# Substitutions in a nanobody designed against adenylate kinase isoenzyme 6

The target is adenylate kinase isoenzyme 6 from Gnathostomata.

Target sequence: MRSPNILLTGTPGVGKTTLGKELSSRTGLEYINVGDLAKEGNLYEGYDEEYDCPILDEDRVVDELEDKMTEGGVILDYHGCDFFPERWFNIVFVLRTDNGLLYERLESRGYKEKKLQDNIQCEIFQTIYEEAAESYQKEIVHQLPSNTPEDLEQNIEQIIQWIQQWLKDNN

Starting nanobody, numbered sequentially rather than by an antibody scheme: EVQLVESGGGLVQPGGSLTLSCAASGFTFSDAYLAWYRQAPGKKRELVAYIDPGGSTNYMKSVKGRFTISRDNAKNSVYLQMNSLRAEDTAVYYCAAADPPLNKVYWGQGTLVTVSS

Structure prediction before any mutation:
């Protein structure tokens, strides 16, 4: 049985984790958070003094995930998207959140000063969407609003319908 | 119709200065977030500086203290004053305007800056 691979991407705080876990629960696809994967496997190659955070070792992340992505049936969650092999994903969702709401969410998570401002700027200028549009074919890249609980339910329903159609078309 | 028109690019010696201008029309300029991006050959486009509607600014680390972004809402224009230019500043510079209520980002055509001796 073939199952699709889905990338959930977007600025930190747009709701990728909530959506990904709910989709996994309802569909049985495996949810993988790249941030958590990196932490557990110590998949870092340095430290960013400006942002006070570890620097992801992208090559090691790709190596770690290759077997699972080849098997299929993965919902991958990460705020970056341009270093993954294009062939991994059948569809890419870029979640979008209004900047005022995103500011509140990130502030409540403890983001401060330059780190907070840079992430809000990232969303305001649609940086992750532009990266996705340059890294993947336009036909598989979709933007989803992620402002309200109603948005979450609509997104879940739409993605589940897409998964069901994909399974039908590919099996 | 939204337009962003950059000007002021050119060839300049290391250590020199250059002012980029971007004239905007077709949206409410005073509500917009404005930015300069640049793209060097073989590199990803990167944010250089931005200025919010209230005038607060932010700069990439390598240009802080050398570059100054400013806006003139009466002229619907955003500027980038570039001082102490270095070879690594060579790139096509793009003006960008973000209008979050409309969920749109507008881009100019770009202006080439070459820093070479």
């Amino acid at each position: 049985m073939r199952s699709p691979n889905i990338l959930l991407t977007g600025t930190p705080g747009v709701g990728k984790t909530t959506l990904g876990k709910e989709l996994s629960s309802r569909t049985g696809l495996e949810y993988i958070n790249v941030g958590d994967l990196a932490k557990e496997g110590n998949l870092y190659e340095g430290y960013d003094e400006e942002y006070d955070c570890p620097i992801l070792d992208e090559d090691r992340v790709v190596d770690e995930l290759e077997d699972k992505m080849t098997e299929g049936g993965v919902i991958l969650d990460y705020h970056g998207c341009d270093f993954f092999p294009e062939r991994w994903f059948n569809i890419v969702f870029v979640l979008r959140t209004d900047n005022g709401l995103l500011y509140e969410r990130l502030e409540s998570r403890g983001y401060k000063e330059k780190k907070l401002q840079d992430n809000i700027q990232c969303e305001i200028f649609q940086t992750i969407y532009e990266e996705a549009a340059e890294s993947y074919q336009k036909e598989i890249v979709h933007q989803l609003p992620s402002n309200t609980p109603e948005d979450l339910e609509q997104n879940i329903e739409q993605i589940i319908q897409w998964i069901q159609q994909w399974l039908k078309d590919n099996n | 119709e939204v337009q962003l028109v950059e000007s002021g690019g050119g060839l300049v010696q290391p250590g020199g200065s250059l002012t980029l201008s971007c004239a905007a029309s077709g949206f409410t300029f005073s509500d917009a977030y404005l930015a300069w991006y640049r793209q060097a050959p073989g590199k990803k486009r990167e944010l250089v500086a931005y200025i919010d509607p209230g005038g607060s600014t932010n700069y990439m680390k390598s240009v802080k203290g050398r570059f100054t972004i400013s806006r003139d809402n009466a002229k619907n224009s955003v500027y980038l004053q570039m001082n102490s230019l270095r070879a690594e500043d060579t790139a096509v510079y793009y003006c960008a305007a973000a209008d979050p209520p409309l969920n749109k980002v507008y881009w100019g055509q770009g202006t080439l800056v070459t820093v070479s001796s």

All structures and effects on binding described here are computed predictions, not laboratory measurements.

## A to K at position 35 and V to E at position 105

In the starting nanobody, which is the initial parent sequence, A35 of CDR1 rests against target F125, and V105 of CDR3 contacts target F125 and Q126. The predicted effect of the two substitutions is a large reduction in binding. The variant has no reliable binding pose, plausibly because charged groups are costly to bury against a phenyl ring, although neither substitution is tested alone.

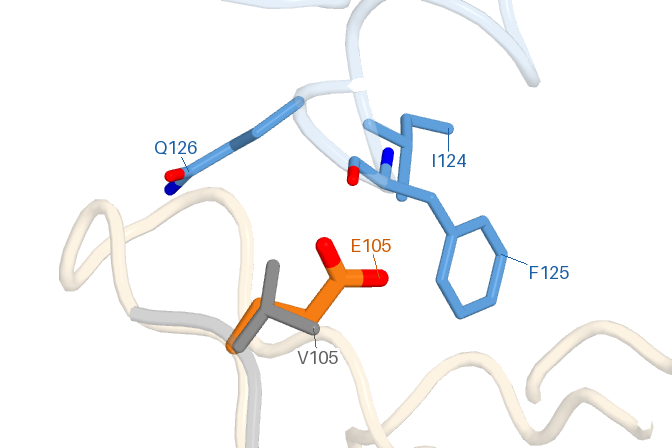
V to E at position 105, overlaid on the parent pose, with the old side chain in gray, the new one in orange and target I124, F125 and Q126 in blue. These views use one predicted model apiece and draw its polar contacts as dashes; the text goes by what most predictions agree on, which may be fewer bonds.

## S to I at position 30

Binder S30, in CDR1, makes no persistent contact with the target. If isoleucine is introduced here, binding is expected to stay about the same, and the parent sequence is kept. I30 also stays clear of the target. A hydrogen bond from binder Y37 to target Q121 disappears, apparently at little cost.

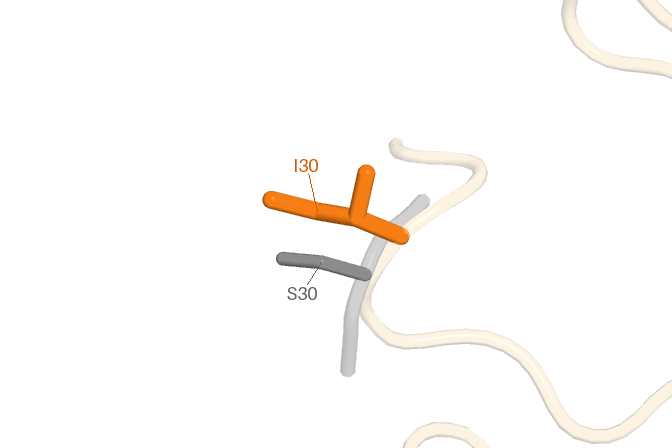
S to I at position 30, with no target residue near enough to draw.

## N to W at position 103

N103, in CDR3, hydrogen-bonds to target R96 and Q126 and forms a backbone hydrogen bond with Q126 as well. Following its replacement by tryptophan, the nanobody is predicted to bind far less tightly. It cannot be placed with confidence, probably because the bulky indole cannot reproduce the bonding of a small amide.

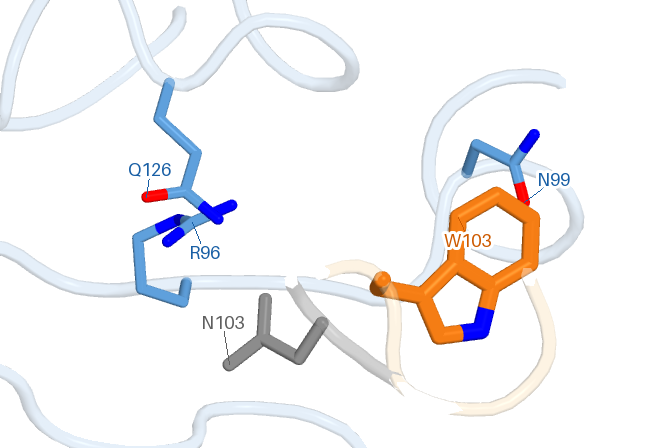
N to W at position 103, overlaid on the parent pose beside target R96, N99 and Q126.

## L to A at position 102 and V to P at position 105

Within CDR3, L102 has no lasting target contact, whereas V105 lies against target F125 and Q126. In the double variant, predicted binding is greatly diminished, and no dependable pose emerges. Proline is the likelier cause, since it replaces a contact residue and constrains the backbone, but the two effects are not separated.

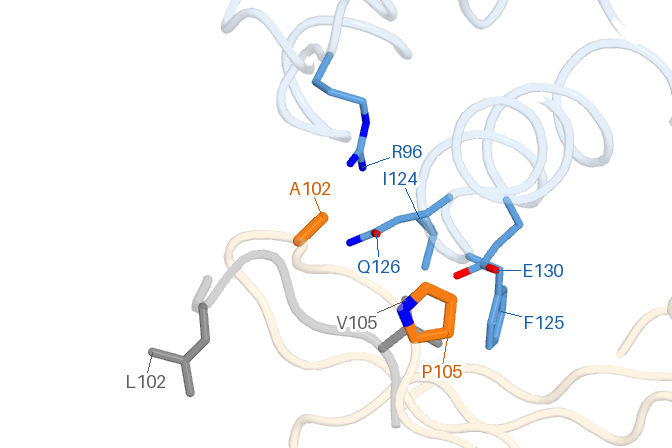
V to P at position 105 and L to A at position 102, overlaid on the parent pose near target R96, F125 and Q126.

## Y to V at position 33 and A to W at position 97

Y33 of CDR1 lies against target I124 and F125, while A97 of CDR3 only grazes F125. The net prediction for this pair is much poorer binding. The complex is no longer well defined, which could reflect lost packing at position 33, disruption of the base of CDR3 by tryptophan, or both.

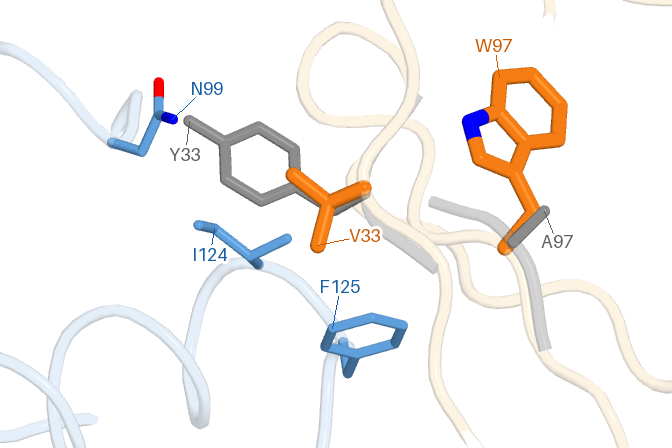
Y to V at position 33 and A to W at position 97, overlaid on the parent pose beside target N99, I124 and F125.

## Y to N at position 33

Here binder Y33, which contacts target I124 and F125, is the only residue replaced. In predicted binding, the variant is probably indistinguishable from the parent sequence, which is retained. N33 touches the same residues, while binder Y59 gains a backbone hydrogen bond to target K114 and binder Y37 loses its bond to target Q121. An aromatic ring therefore seems dispensable at position 33.

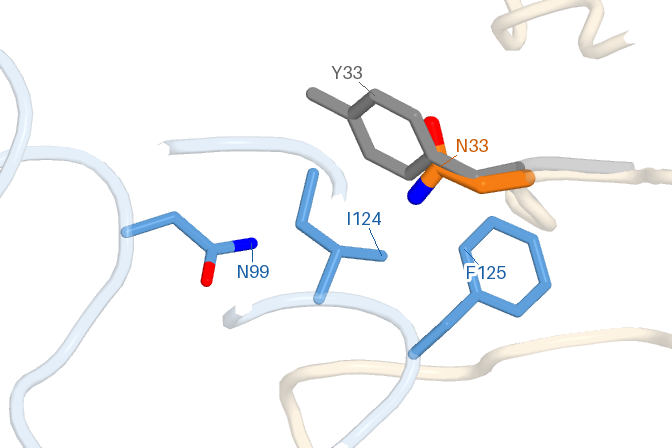
Y to N at position 33, with target N99, I124 and F125.

## Y to W at position 33 and A to K at position 98

Both Y33 of CDR1 and A98 of CDR3 touch target I124 and F125. The computed effect of enlarging them together is a sharp loss of target engagement. No credible pose remains. Lysine may bring both bulk and charge into a close nonpolar contact, though the tryptophan could also contribute.

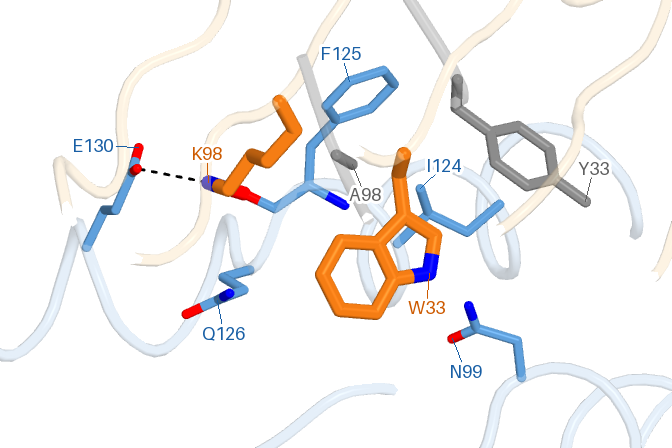
A to K at position 98 and Y to W at position 33, with target N99, I124, F125, Q126 and E130.

## N to G at position 103

This substitution removes the binder side chain that hydrogen-bonds to target R96 and Q126. If glycine takes its place, binding is predicted to weaken. The pose is again uncertain, although the penalty is smaller than with tryptophan. Losses with both a smaller and a larger residue suggest that the amide's hydrogen bonds matter.

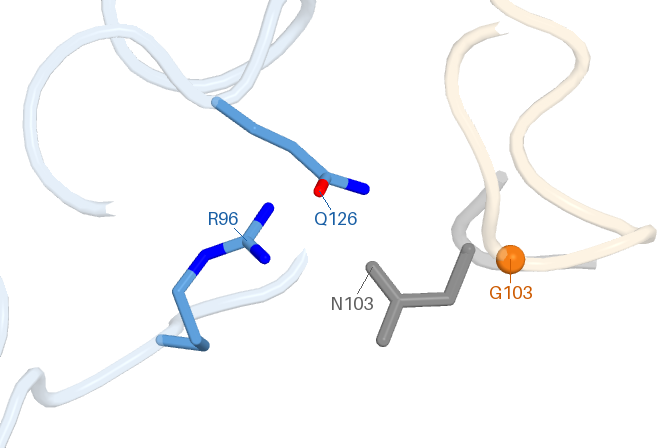
N to G at position 103, overlaid on the parent pose beside target R96 and Q126.

## P to E at position 101 and L to E at position 102

Neither P101 nor L102 of CDR3 consistently touches the target. With both changed to glutamate, the nanobody is expected to bind about as tightly as the parent sequence, and the pair is not adopted. The glutamates form no stable contacts either, so their charges are presumably accommodated by solvent.

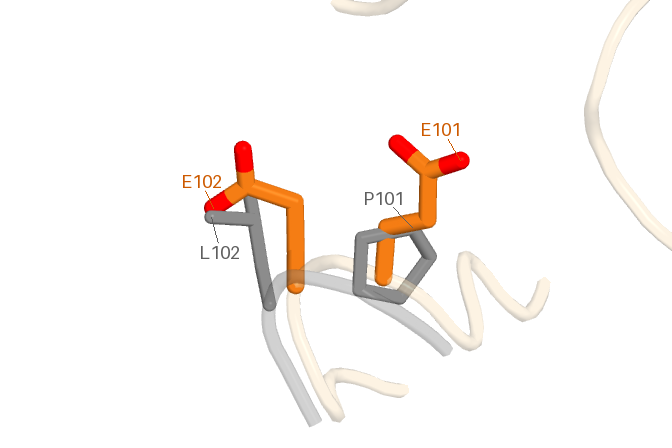
P to E at position 101 and L to E at position 102, with no target residue within drawing range.

## A to I at position 98

The methyl group of binder A98 sits against target I124 and F125. The isoleucine variant shows greatly diminished binding in the prediction and lacks a trustworthy pose. Because this single substitution remains hydrophobic, the likely problem is size: there seems to be little room beyond a methyl group.

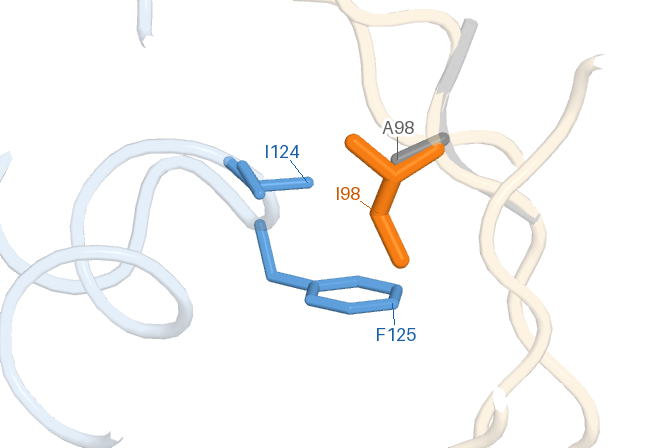
A to I at position 98, overlaid on the parent pose beside target I124 and F125.

## Y to N at position 50 and A to V at position 98

Y50 of CDR2 leans on target Q121, and binder A98 on target I124 and F125. Taken together, the substitutions give far poorer predicted binding, with no settled arrangement of the complex. Even valine may crowd position 98, but loss of the tyrosine's packing could also be responsible.

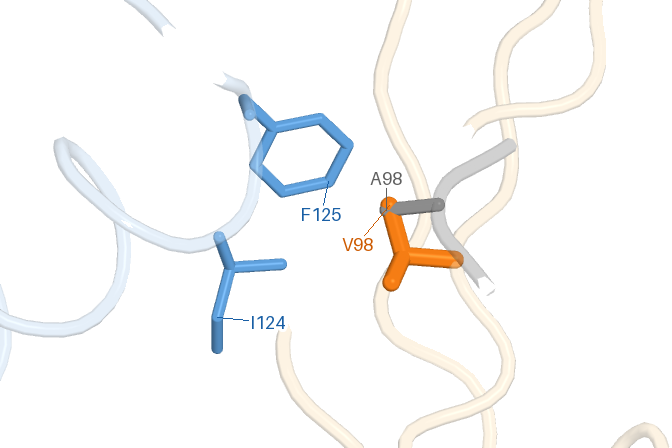
A to V at position 98, with target I124 and F125.

## Y to L at position 33 and N to S at position 58

Binder Y33 contacts target I124 and F125, and N58 of CDR2 hydrogen-bonds to target K114. This variant is predicted to bind much more loosely than the parent sequence, and its placement is unreliable. Serine may be too short to reach K114, or branched leucine may fit poorly where planar tyrosine and asparagine are accepted.

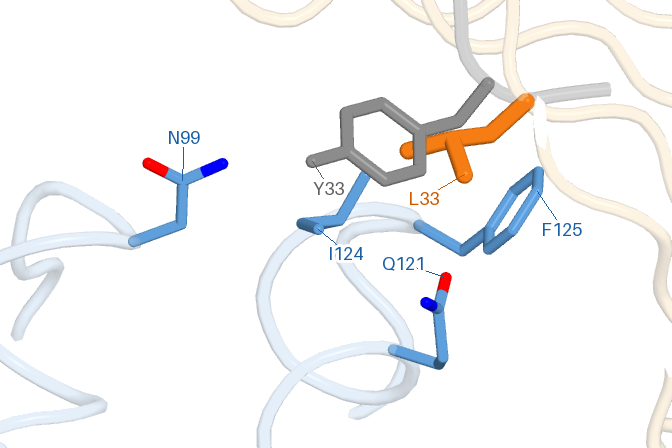
Y to L at position 33, with target N99, Q121, I124 and F125.

## N to D at position 58

The parent sequence is still the starting nanobody, whose N58 offers a neutral hydrogen bond to target K114. The predicted effect of aspartate is a large improvement in binding, and this variant becomes the parent sequence.

D58 forms a salt bridge with target K114 and a hydrogen bond with target Q121. Binder Y59 and K61 gain backbone hydrogen bonds to target K114 and E50, respectively, while binder Y37 loses its bond to Q121. Adding a complementary charge with almost no change in shape probably outweighs repulsion from nearby target D118.

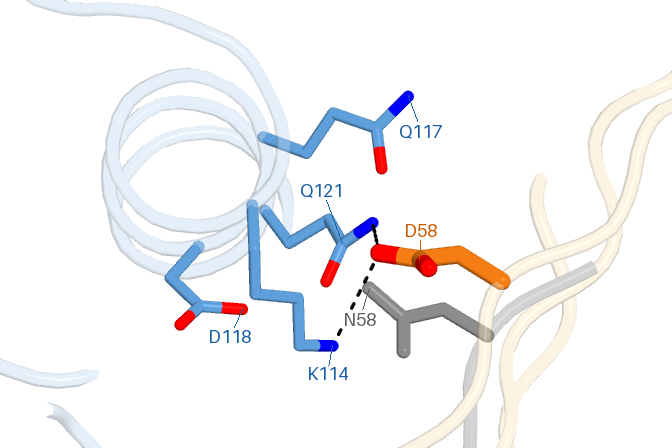
N to D at position 58, with target K114, Q117, D118 and Q121.

## F to I at position 29 and L to E at position 102

In the new parent sequence, F29 of CDR1 and L102 of CDR3 lack persistent target contacts. Following both substitutions, the nanobody is predicted to bind more tightly, and the pair is carried forward. Neither new residue engages the target consistently, so the contacts do not explain the gain, and it cannot be assigned to either substitution alone.

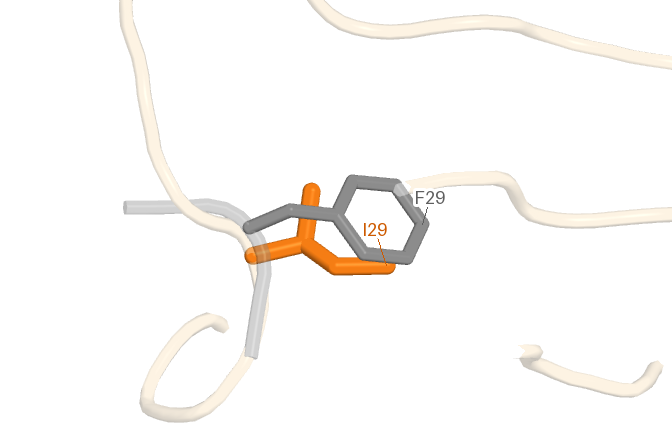
F to I at position 29, with no target residue close enough to show.

## Y to F at position 50 and A to D at position 98

Binder Y50 now contacts target Q121 and F125, while binder A98 still meets target I124 and F125. The overall prediction for this pair is much poorer binding, so the parent sequence stands. No convincing pose is found. Burying a carboxylate in a tight nonpolar site is the probable cause, though loss of the tyrosine hydroxyl is not tested separately.

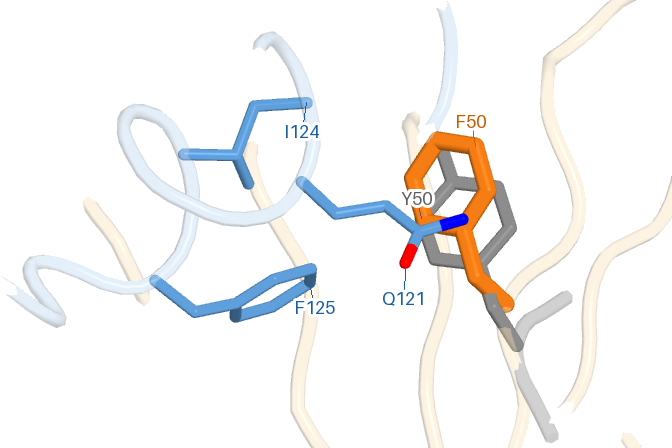
Y to F at position 50, with target Q121, I124 and F125.

## The resulting design and the preferences of the target

The best design combines F to I at position 29, N to D at position 58 and L to E at position 102. It is predicted to bind far better than the starting nanobody.

Final sequence: EVQLVESGGGLVQPGGSLTLSCAASGFTISDAYLAWYRQAPGKKRELVAYIDPGGSTDYMKSVKGRFTISRDNAKNSVYLQMNSLRAEDTAVYYCAAADPPENKVYWGQGTLVTVSS

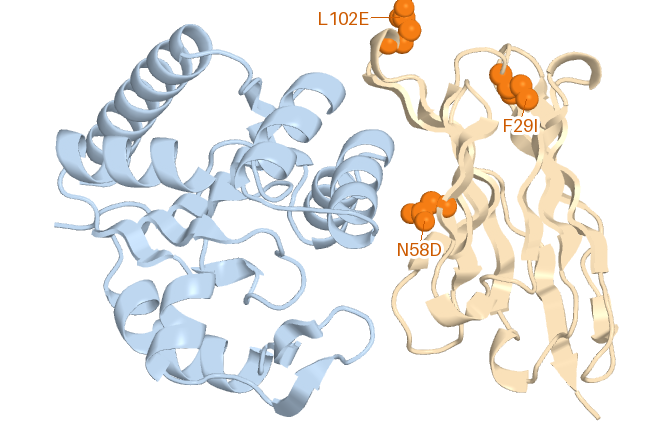
The final complex, with the target in pale blue, the binder in pale orange and the substituted side chains as orange spheres.

The predictions favor an uncharged, closely fitting surface around target I124 and F125, supplied by binder Y33, A35, Y37, Y50, A96, A98 and V105. Position 98 appears to need a small side chain, since every variant that enlarges it fares far worse. Position 33 accepts asparagine as well as tyrosine.

Around this patch, the predictions favor matched polar groups: aspartate at binder position 58 for target K114 and Q121, and asparagine at position 103 for target R96 and Q126. The final model also contains salt bridges from binder K44 to target D82 and from binder R45 to target E130, and a hydrogen bond from binder W107 to E130, none of which is probed by substitution.

The changes to avoid, on this computed evidence, are added bulk at position 98 and replacement of N103. Paired substitutions also argue, less directly, against charges facing target F125 and proline at position 105. Acidic residues are tolerated at binder positions 101 and 102, outside the contact surface.